A binder at this site on prophage CP4-57 regulatory protein (AlpA), from Micromonosporaceae, had to cover a helix bearing both carboxylates and small nonpolar side chains, along with flanking loops that presented arginines and backbone polar groups. The starting binder was an antibody Fv.

Target: MTRIPLMAIGEIRGRLGVGETRARVIVKRPGFPEPVWELSTGRVWLADEVEAWIAANRPDVAEPAEGDAGQ

Starting design: VH: QVQLVQSGAEVKKPGASVKVSCKASGYTFTSSVMNWVRQAPGQGLEWIGWIITSSGRTKYNEKFKGRVTMTRDTSISTAYMELSRLRSDDTAVYYCATNLFYTKDGTDYWGQGTLVTVSS VL: DIQMTQSPSSLSASVGDRVTITCKASQNIDDYLAWFQQKPGKAPKALIYSASKLASGVPSRFSGSGSGTDFTLTISSLQPEDFATYYCQQRSIHGYTFGQGTKLEIK

Here is the predicted structure of the unmutated complex.
């Protein structure tokens, strides 16, 4: 509900905790979600599909900032 | 604690449909993906598809496309898998299994399984 | 699409043995592979994700390796509770695929 439904490469990079070059490699892998739009400024993905891929293949990544309790 | 509770065993005739439910508790249902997996007696595991519970978006194994429908009701944290035009080789235990968004531990969670028997 | 072939289909081993099970993908799946353990009458349990990372609570005698097309699950010192069927699974968002399974029996 409060979650933005889309991600660009920057959001994916931040979610995965990787640099821009590595993020660009990851998003081109055959098992990664397809972008839903390709704009002049870049590709756009559905956030829920990226999260589903992360849940299956990268459960080790840190939670998004919204869950920053217990520091 | 995370728990997935499935509906009870079903006996069906060829040509019928079956709808298996999977009620979730102990986690944020809409921050997850629900998988459906089956296992025929004495056989291996077979992936049927997934549903992203927030949006209802699905992906189905091509083997089942046209016969399977996955849905969910977020108001009661329940996922459903319906398989139509049943035949005897659809006899199997059907599992729901979830992967949660926003965890770090690699743990998956499985329902207890639902035996569906298709016989004439 | 992506087929997963496990070897061997079954094997017998003794407590204390080192056991190796392999899984081969029909195409490059990077490290997007999980390993599962299943005991009779029970749901499967995840052991390994990302080819080599242990799921929480899994004993360190289990390890996974590989990337691309060739993957290995190793149990360094077999325990009585490890007799089960093991499955690999590739996890492309476009469709998952299990291997056919490897049954590990007591010798």
């Amino acid at each position: 509900m409060t979650r933005i439904p889309l991600m660009a490469i920057g959001e994916i990079r931040g979610r995965l905790g990787v640099g821009e070059t590595r993020a660009r490699v990851i998003v081109k892998r055959p098992g990664f979600p397809e972008p839903v739009w390709e704009l002049s400024t870049g590709r756009v993905w559905l956030a829920d599909e990226v999260e589903a891929w992360i849940a299956a293949n990268r459960p080790d990544v840190a939670e998004p900032a919204e869950g920053d309790a217990g520091q | 604690q995370v728990q997935l509770v499935q509906s009870g065993a079903e006996v069906k005739k060829p040509g019928a449909s079956v709808k298996v439910s999977c009620k979730a508790s102990g986690y944020t249902f809409t921050s997850s993906v629900m998988n459906w997996v089956r296992q025929a007696p004495g056989q291996g595991l077979e992936w049927i598809g997934w549903i992203i519970t927030s949006s209802g978006r699905t992906k189905y194994n091509e083997k089942f496309k046209g016969r399977v429908t996955m849905t969910r009701d977020t108001s009661i944290s329940t996922a459903y898998m319906e398989l139509s035009r049943l035949r005897s080789d659809d006899t199997a235990v059907y599992y729901c299994a979830t992967n949660l968004f926003y965890t770090k531990d690699g743990t998956d969670y499985w329902g207890q399984g639902t035996l569906v028997t298709v016989s004439s | 699409d992506i087929q997963m072939t496990q070897s061997p289909s079954s094997l017998s081993a003794s407590v204390g043995d080192r056991v190796t099970i392999t899984c081969k993908a029909s195409q490059n799946i990077d490290d997007y592979l999980a390993w599962f353990q299943q005991k009779p009458g029970k749901a499967p349990k995840a052991l390994i994700y990302s080819a080599s990372k242990l799921a929480s609570g899994v004993p360190s005698r289990f390890s996974g390796s590989g990337s691309g097309t060739d993957f290995t699950l190793t149990i360094s010192s077999l325990q009585p509770e490890d007799f089960a069927t093991y499955y690999c699974q590739q996890r492309s968002i476009h469709g998952y695929t299990f291997g056919q399974g490897t049954k590990l029996e007591i010798k």

All structures and binding outcomes were computed, and none was checked by experiment. Numbering is sequential along each chain; binder residues are marked VH or VL, and unmarked residues belong to the target. Each variant was built on and compared with the incumbent, the best design so far.

## VH I52L

VH I52L was predicted to diminish binding. In CDR-H2, VH Ile52 had packed against Asp48, Glu49 and Ala52, whereas the leucine variant had no reliable pose. Since the residues are isomers, shape probably mattered as well as hydrophobicity.

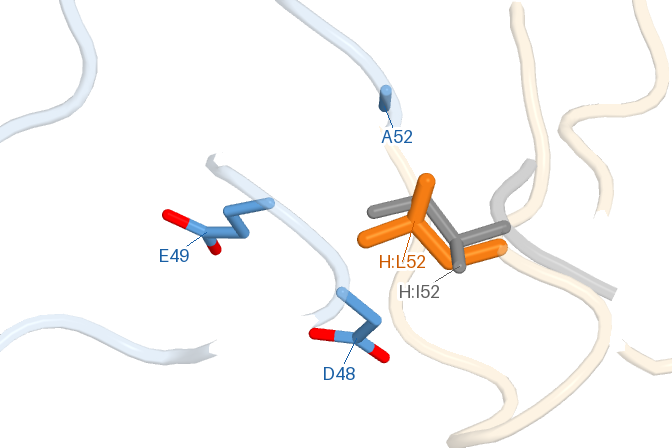
VH I52L is shown by Asp48, Glu49 and Ala52, with the old side chain gray, the new one orange and target residues blue. Here and below, any dashes link polar atoms that lie close in one sampled model; the text counts only contacts that most of the models share.

## VH N99L and Y102G

Together, VH N99L and Y102G were predicted to boost binding, and this variant became the incumbent. In CDR-H3, VH Leu99 packed on Ala56, where asparagine had met Ala55. VH Gly102 only grazed Glu63, giving up the tyrosine's contacts with Arg15, Glu51 and Pro64. Leucine plausibly suited the alanine surface, but neither mutation was isolated.

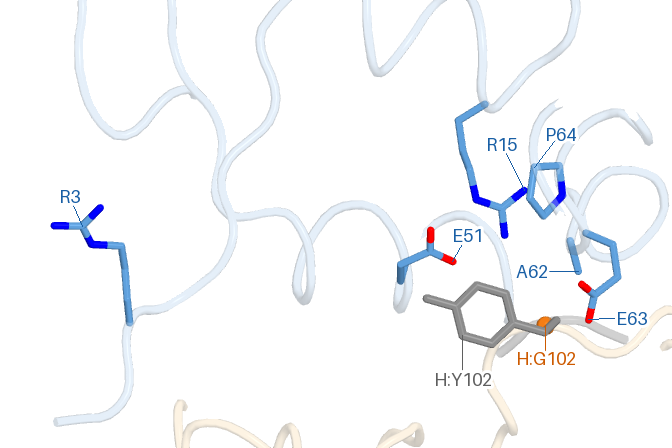
VH Y102G is shown with Arg15, Glu51, Glu63 and Pro64.

## VH G106I and VL R91Q

A large predicted drop in binding followed VH G106I with VL R91Q. VH Gly106 had lain just within reach of Pro59, while VL Arg91 in CDR-L3 had hydrogen-bonded to the Ala56 backbone and to Asn57. No dependable pose emerged, and either added bulk or the lost arginine could have been responsible.

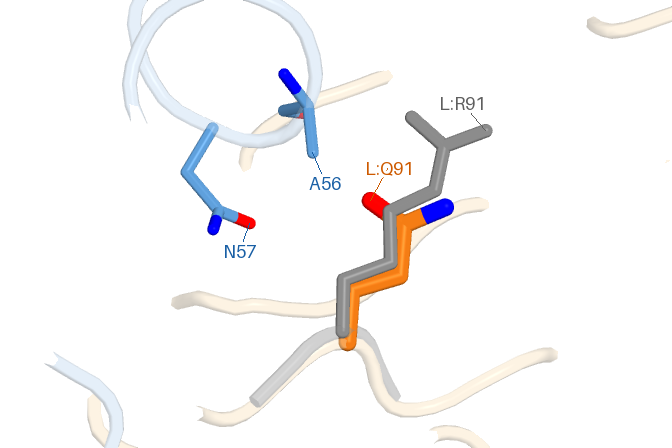
VL R91Q is overlaid on the earlier pose near Ala56 and Asn57.

## VH S55R and R57W

Combining VH S55R and R57W was predicted to diminish binding sharply. VH Ser55 had hydrogen-bonded to Asp48, and VH Arg57 had paired with Glu49 and packed on Leu46. The variant could not be placed with confidence, perhaps because two bulky replacements crowded CDR-H2.

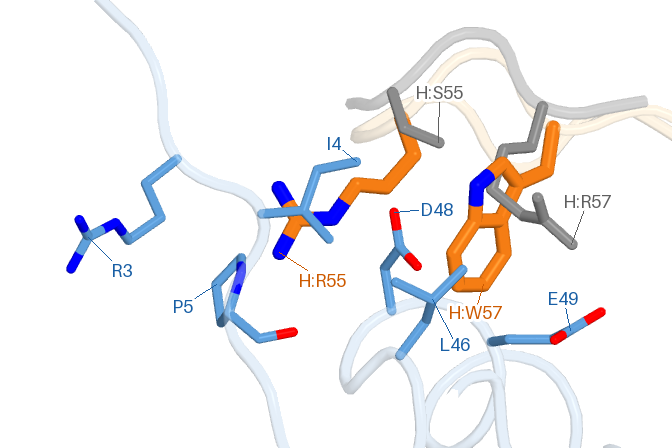
VH S55R and R57W are overlaid on the earlier pose near Leu46, Asp48 and Glu49.

## VH V33I and G102Y

With VH V33I and G102Y, predicted binding fell steeply. VH Val33 in CDR-H1 had rested on Ala52, and VH Gly102 had brushed Glu63. Both positions grew and the pose became uncertain. The starting design had accommodated VH Tyr102, casting suspicion on the isoleucine without isolating it.

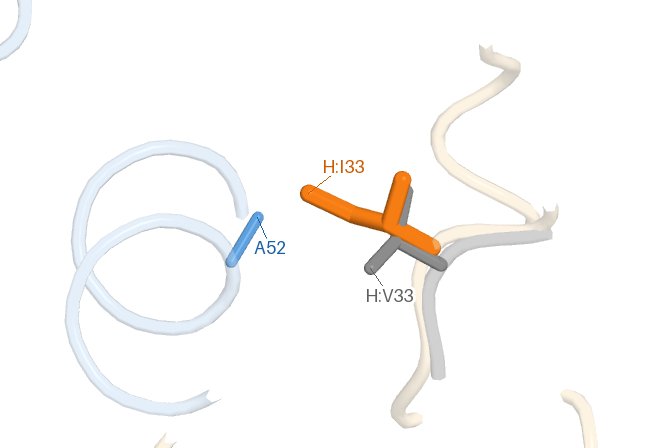
VH V33I is overlaid on the earlier pose beside Ala52.

## VL Y32E

VL Y32E was predicted to boost binding greatly and was carried forward. The CDR-L1 tyrosine had packed against Arg29, Gly31, Trp53 and Asn57. Glutamate still packed on the last two, while adding a salt bridge to Arg29 and a hydrogen bond to Trp53. Neighboring VL Asp31 gained salt bridges to Arg29 and Arg58, suggesting that an acidic loop complemented this basic patch.

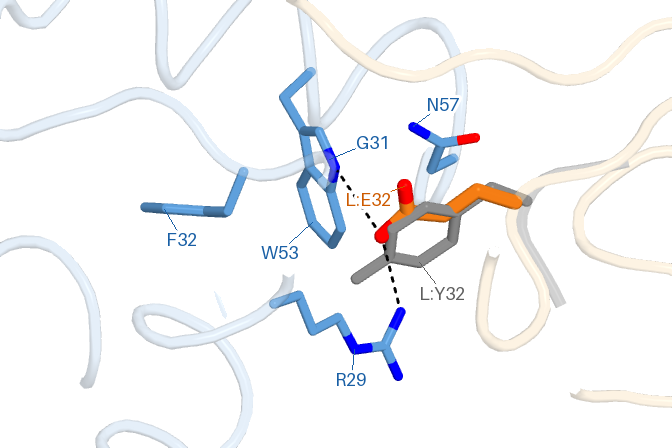
VL Y32E is shown with Arg29, Gly31, Trp53 and Asn57.

## VH V33I and VL E32Y

Pairing VH V33I with the reversion VL E32Y was predicted to diminish binding severely. The pose shifted: VH Ile33 had no stable replacement for the Ala52 contact, VL Tyr32 lay against Arg3, and the salt bridges from VL positions 31 and 32 disappeared. Undoing the earlier gain could by itself have explained much of the loss.

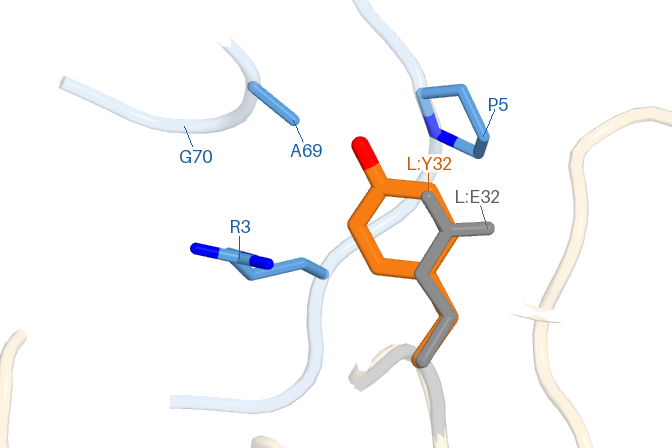
VL E32Y is shown near Arg3 and Pro5, with the old binder overlaid on the new pose.

## VL H94R

VL H94R left predicted binding essentially unchanged, so the incumbent stayed. Like histidine, arginine hydrogen-bonded from CDR-L3 to the backbone of Pro30 and Phe32. It traded packing on Gly31 for a salt bridge to Glu34, and framework-adjacent VL Lys53 paired with Asp60, with no net benefit.

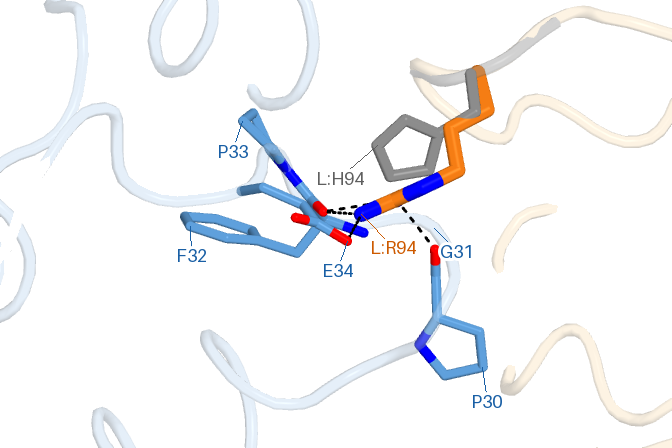
VL H94R is shown along the loop from Pro30 to Glu34.

## VH S55E and L99T

VH S55E with L99T was predicted to diminish binding substantially. VH Glu55 replaced a hydrogen bond to Asp48 with a nearby like charge, although VH Ser54 took up that bond. VH Thr99 packed on Ala55 instead of Ala56, and VL Asp31 lost Arg58. Repulsion was a likely contributor, but the mutations were not separated.

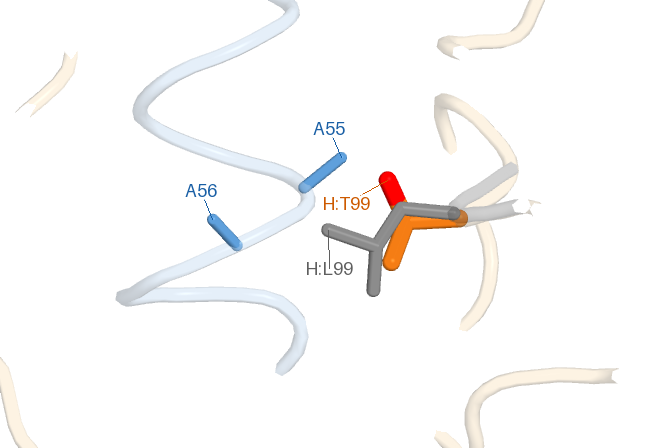
VH L99T is shown with Ala55 and Ala56.

## VH I52N and VL H94L

Predicted binding was far weaker with VH I52N and VL H94L, and no trustworthy pose was found. Asparagine put a polar group where isoleucine had packed on the helix, and leucine could not supply the histidine's hydrogen bonds to Pro30 and Phe32. Either loss might have sufficed.

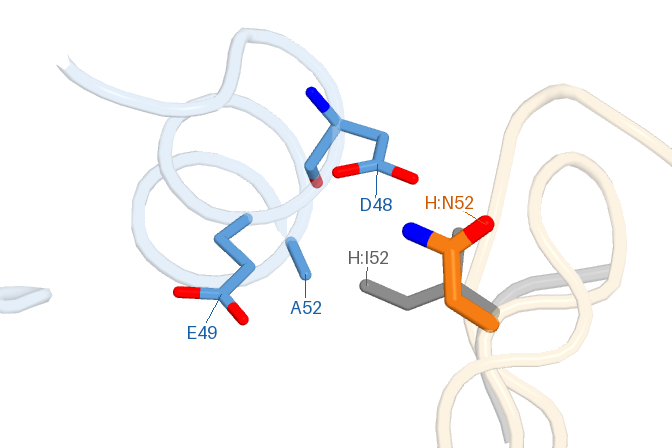
VH I52N is overlaid on the earlier pose near Asp48, Glu49 and Ala52.

## VH V33A

On its own, VH V33A was predicted to diminish binding greatly. Alanine did not maintain the valine's contact with Ala52, the pose moved, and VH Phe101 came away from Glu51, Ala52 and Ala55. This small contact apparently helped seat the heavy chain on the helix.

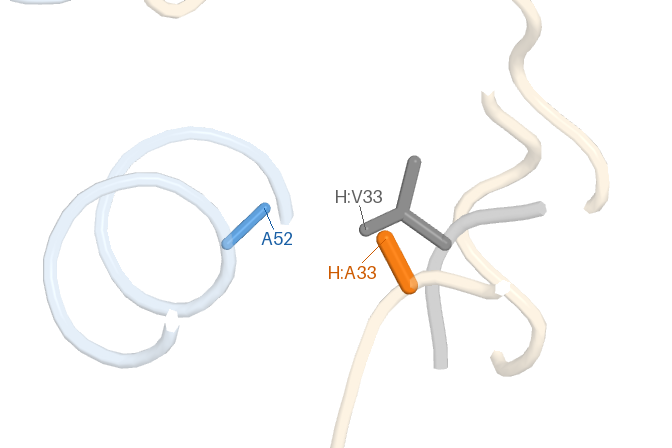
VH V33A is shown beside Ala52.

## VH R57S

VH R57S made little difference to predicted binding and was not retained. Arginine had packed on Leu46 and formed salt bridges to Asp48 and Glu49, whereas serine scarcely reached Glu49. Those bridges seemed dispensable, although a new VL Lys53 pairing with Asp60 may have compensated.

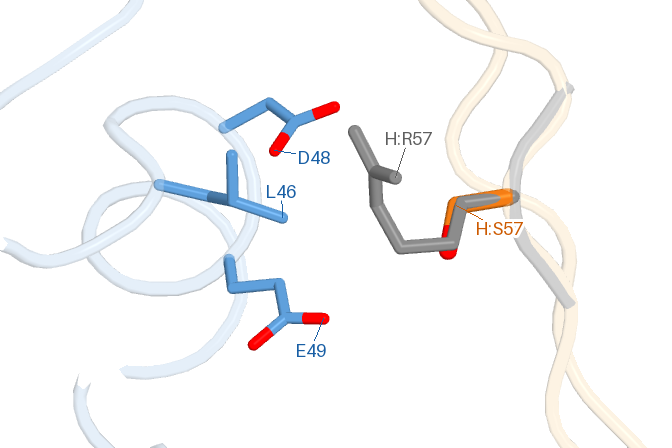
VH R57S is shown with Leu46, Asp48 and Glu49.

## VH I52E and VL S92Y

Introducing VH I52E and VL S92Y was predicted to diminish binding markedly. Glutamate brought a negative charge to where isoleucine had packed on Asp48 and Glu49, and tyrosine added bulk where serine had skimmed Pro30 and Gly31. With no credible pose, repulsion and crowding both remained possible causes.

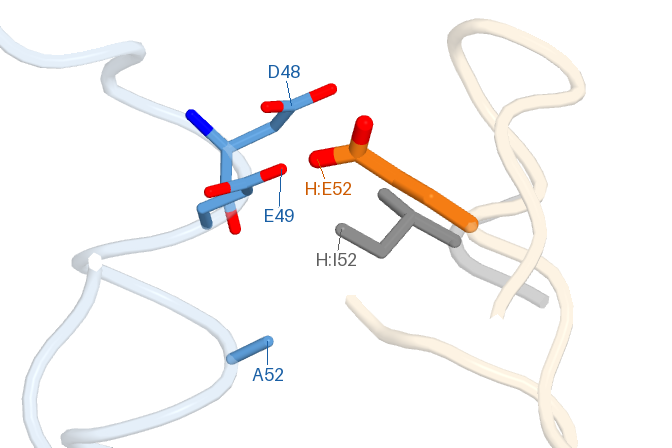
VH I52E is overlaid on the earlier pose near Asp48, Glu49 and Ala52.

## VH G106L

VH G106L lowered predicted binding. Leucine made no lasting target contact in place of the glycine's light touch on Pro59, and VL His94 lost its packing on Gly31. The contacts explained little, though CDR-H3 may have needed glycine's flexibility.

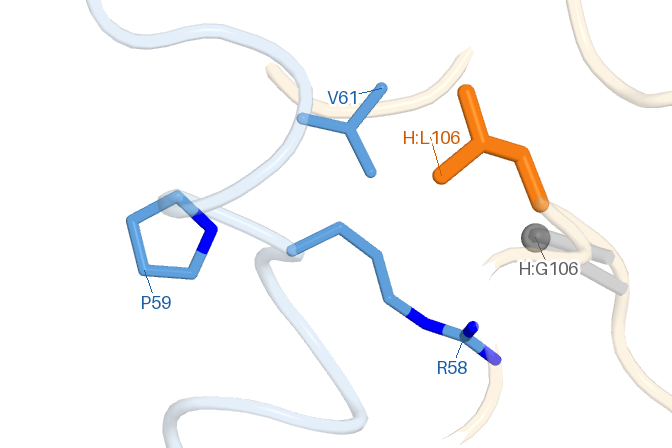
VH G106L is shown with Arg58, Pro59 and Val61.

## VL E32A

Truncation by VL E32A was predicted to diminish binding. Alanine lost the Arg29 salt bridge and the Trp53 hydrogen bond and hardly reached Asn57. The glutamate's benefit therefore appeared to involve its own interactions, beyond removal of the original aromatic ring.

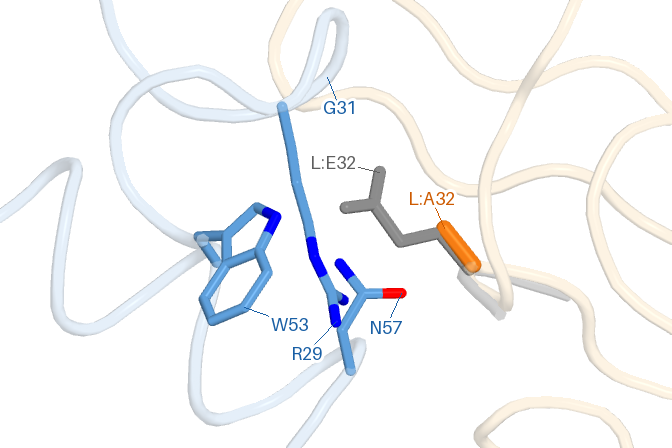
VL E32A is shown with Arg29, Trp53 and Asn57.

## VL D30Q and S92Y

VL D30Q with S92Y was predicted to diminish binding strongly, leaving the pose unresolved. Glutamine removed a negative charge that had rested against Arg29, while tyrosine again enlarged the position beside Pro30 and Gly31. Both variants carrying VL Tyr92 fared poorly, but each had a second mutation.

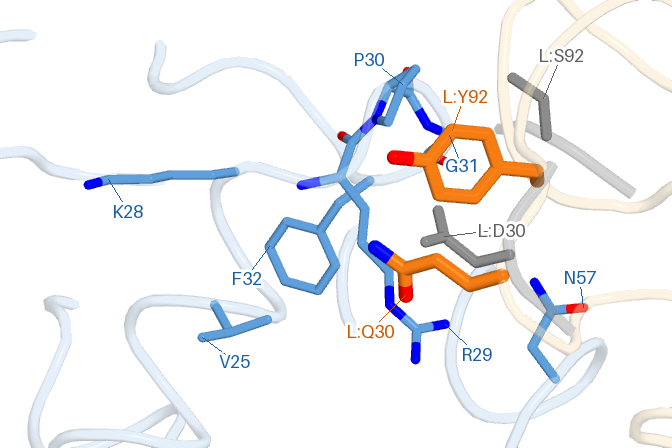
VL D30Q and S92Y are overlaid on the earlier pose near Arg29, Pro30 and Gly31.

## VL R91S and I93R

For VL R91S with I93R, the prediction was a large loss of binding. VL Ser91 bonded to Asn57 but lost Ala56. VL Arg93 gained loop hydrogen bonds and a Glu34 salt bridge, yet abandoned the isoleucine's packing on Ala52 and Trp53. The pose shifted, and VH Phe101 lost Glu51 and Ala52. The new polar contacts apparently could not replace the hold on the helix.

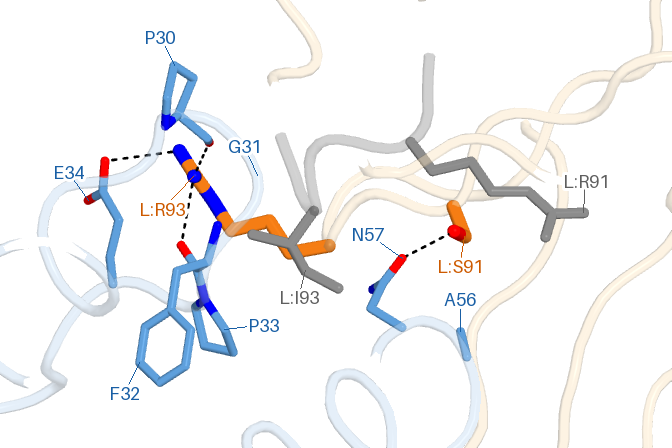
VL R91S and I93R are shown with Pro30 to Glu34, Ala56 and Asn57.

## What the predictions favored

The best design carried VH N99L, VH Y102G and VL Y32E. It had a confidently modelled interface and was predicted to bind far better than the start.

Final design: VH: QVQLVQSGAEVKKPGASVKVSCKASGYTFTSSVMNWVRQAPGQGLEWIGWIITSSGRTKYNEKFKGRVTMTRDTSISTAYMELSRLRSDDTAVYYCATLLFGTKDGTDYWGQGTLVTVSS VL: DIQMTQSPSSLSASVGDRVTITCKASQNIDDELAWFQQKPGKAPKALIYSASKLASGVPSRFSGSGSGTDFTLTISSLQPEDFATYYCQQRSIHGYTFGQGTKLEIK

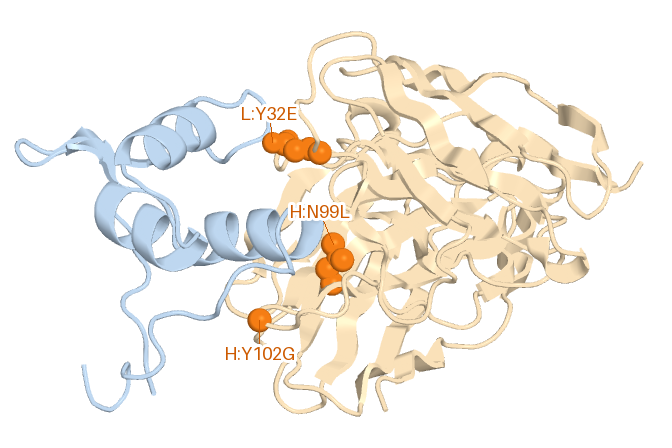
The final complex is shown with the target pale blue, the binder pale orange and the changed side chains as orange spheres.

The predictions favored closely fitted nonpolar side chains on the helix around Ala52, Ala55 and Ala56: VH Val33, Ile52, Leu99 and Phe101, with VL Ile93. They also favored acidic CDR-L1 residues facing Arg29 and Arg58, especially VL Glu32, which also bonded to Trp53. Backbone hydrogen bonding came from VL Arg91 and from histidine or arginine at VL position 94, while VH Arg57 was replaceable by serine.

Changes to avoid were shrinking VH Val33, reshaping VH Ile52, enlarging VH Gly106 and removing the carboxylate of VL Glu32. Paired mutations argued less firmly against acids near Asp48 and Glu49, bulk at VL Ser92, and giving up helix packing for additional salt bridges.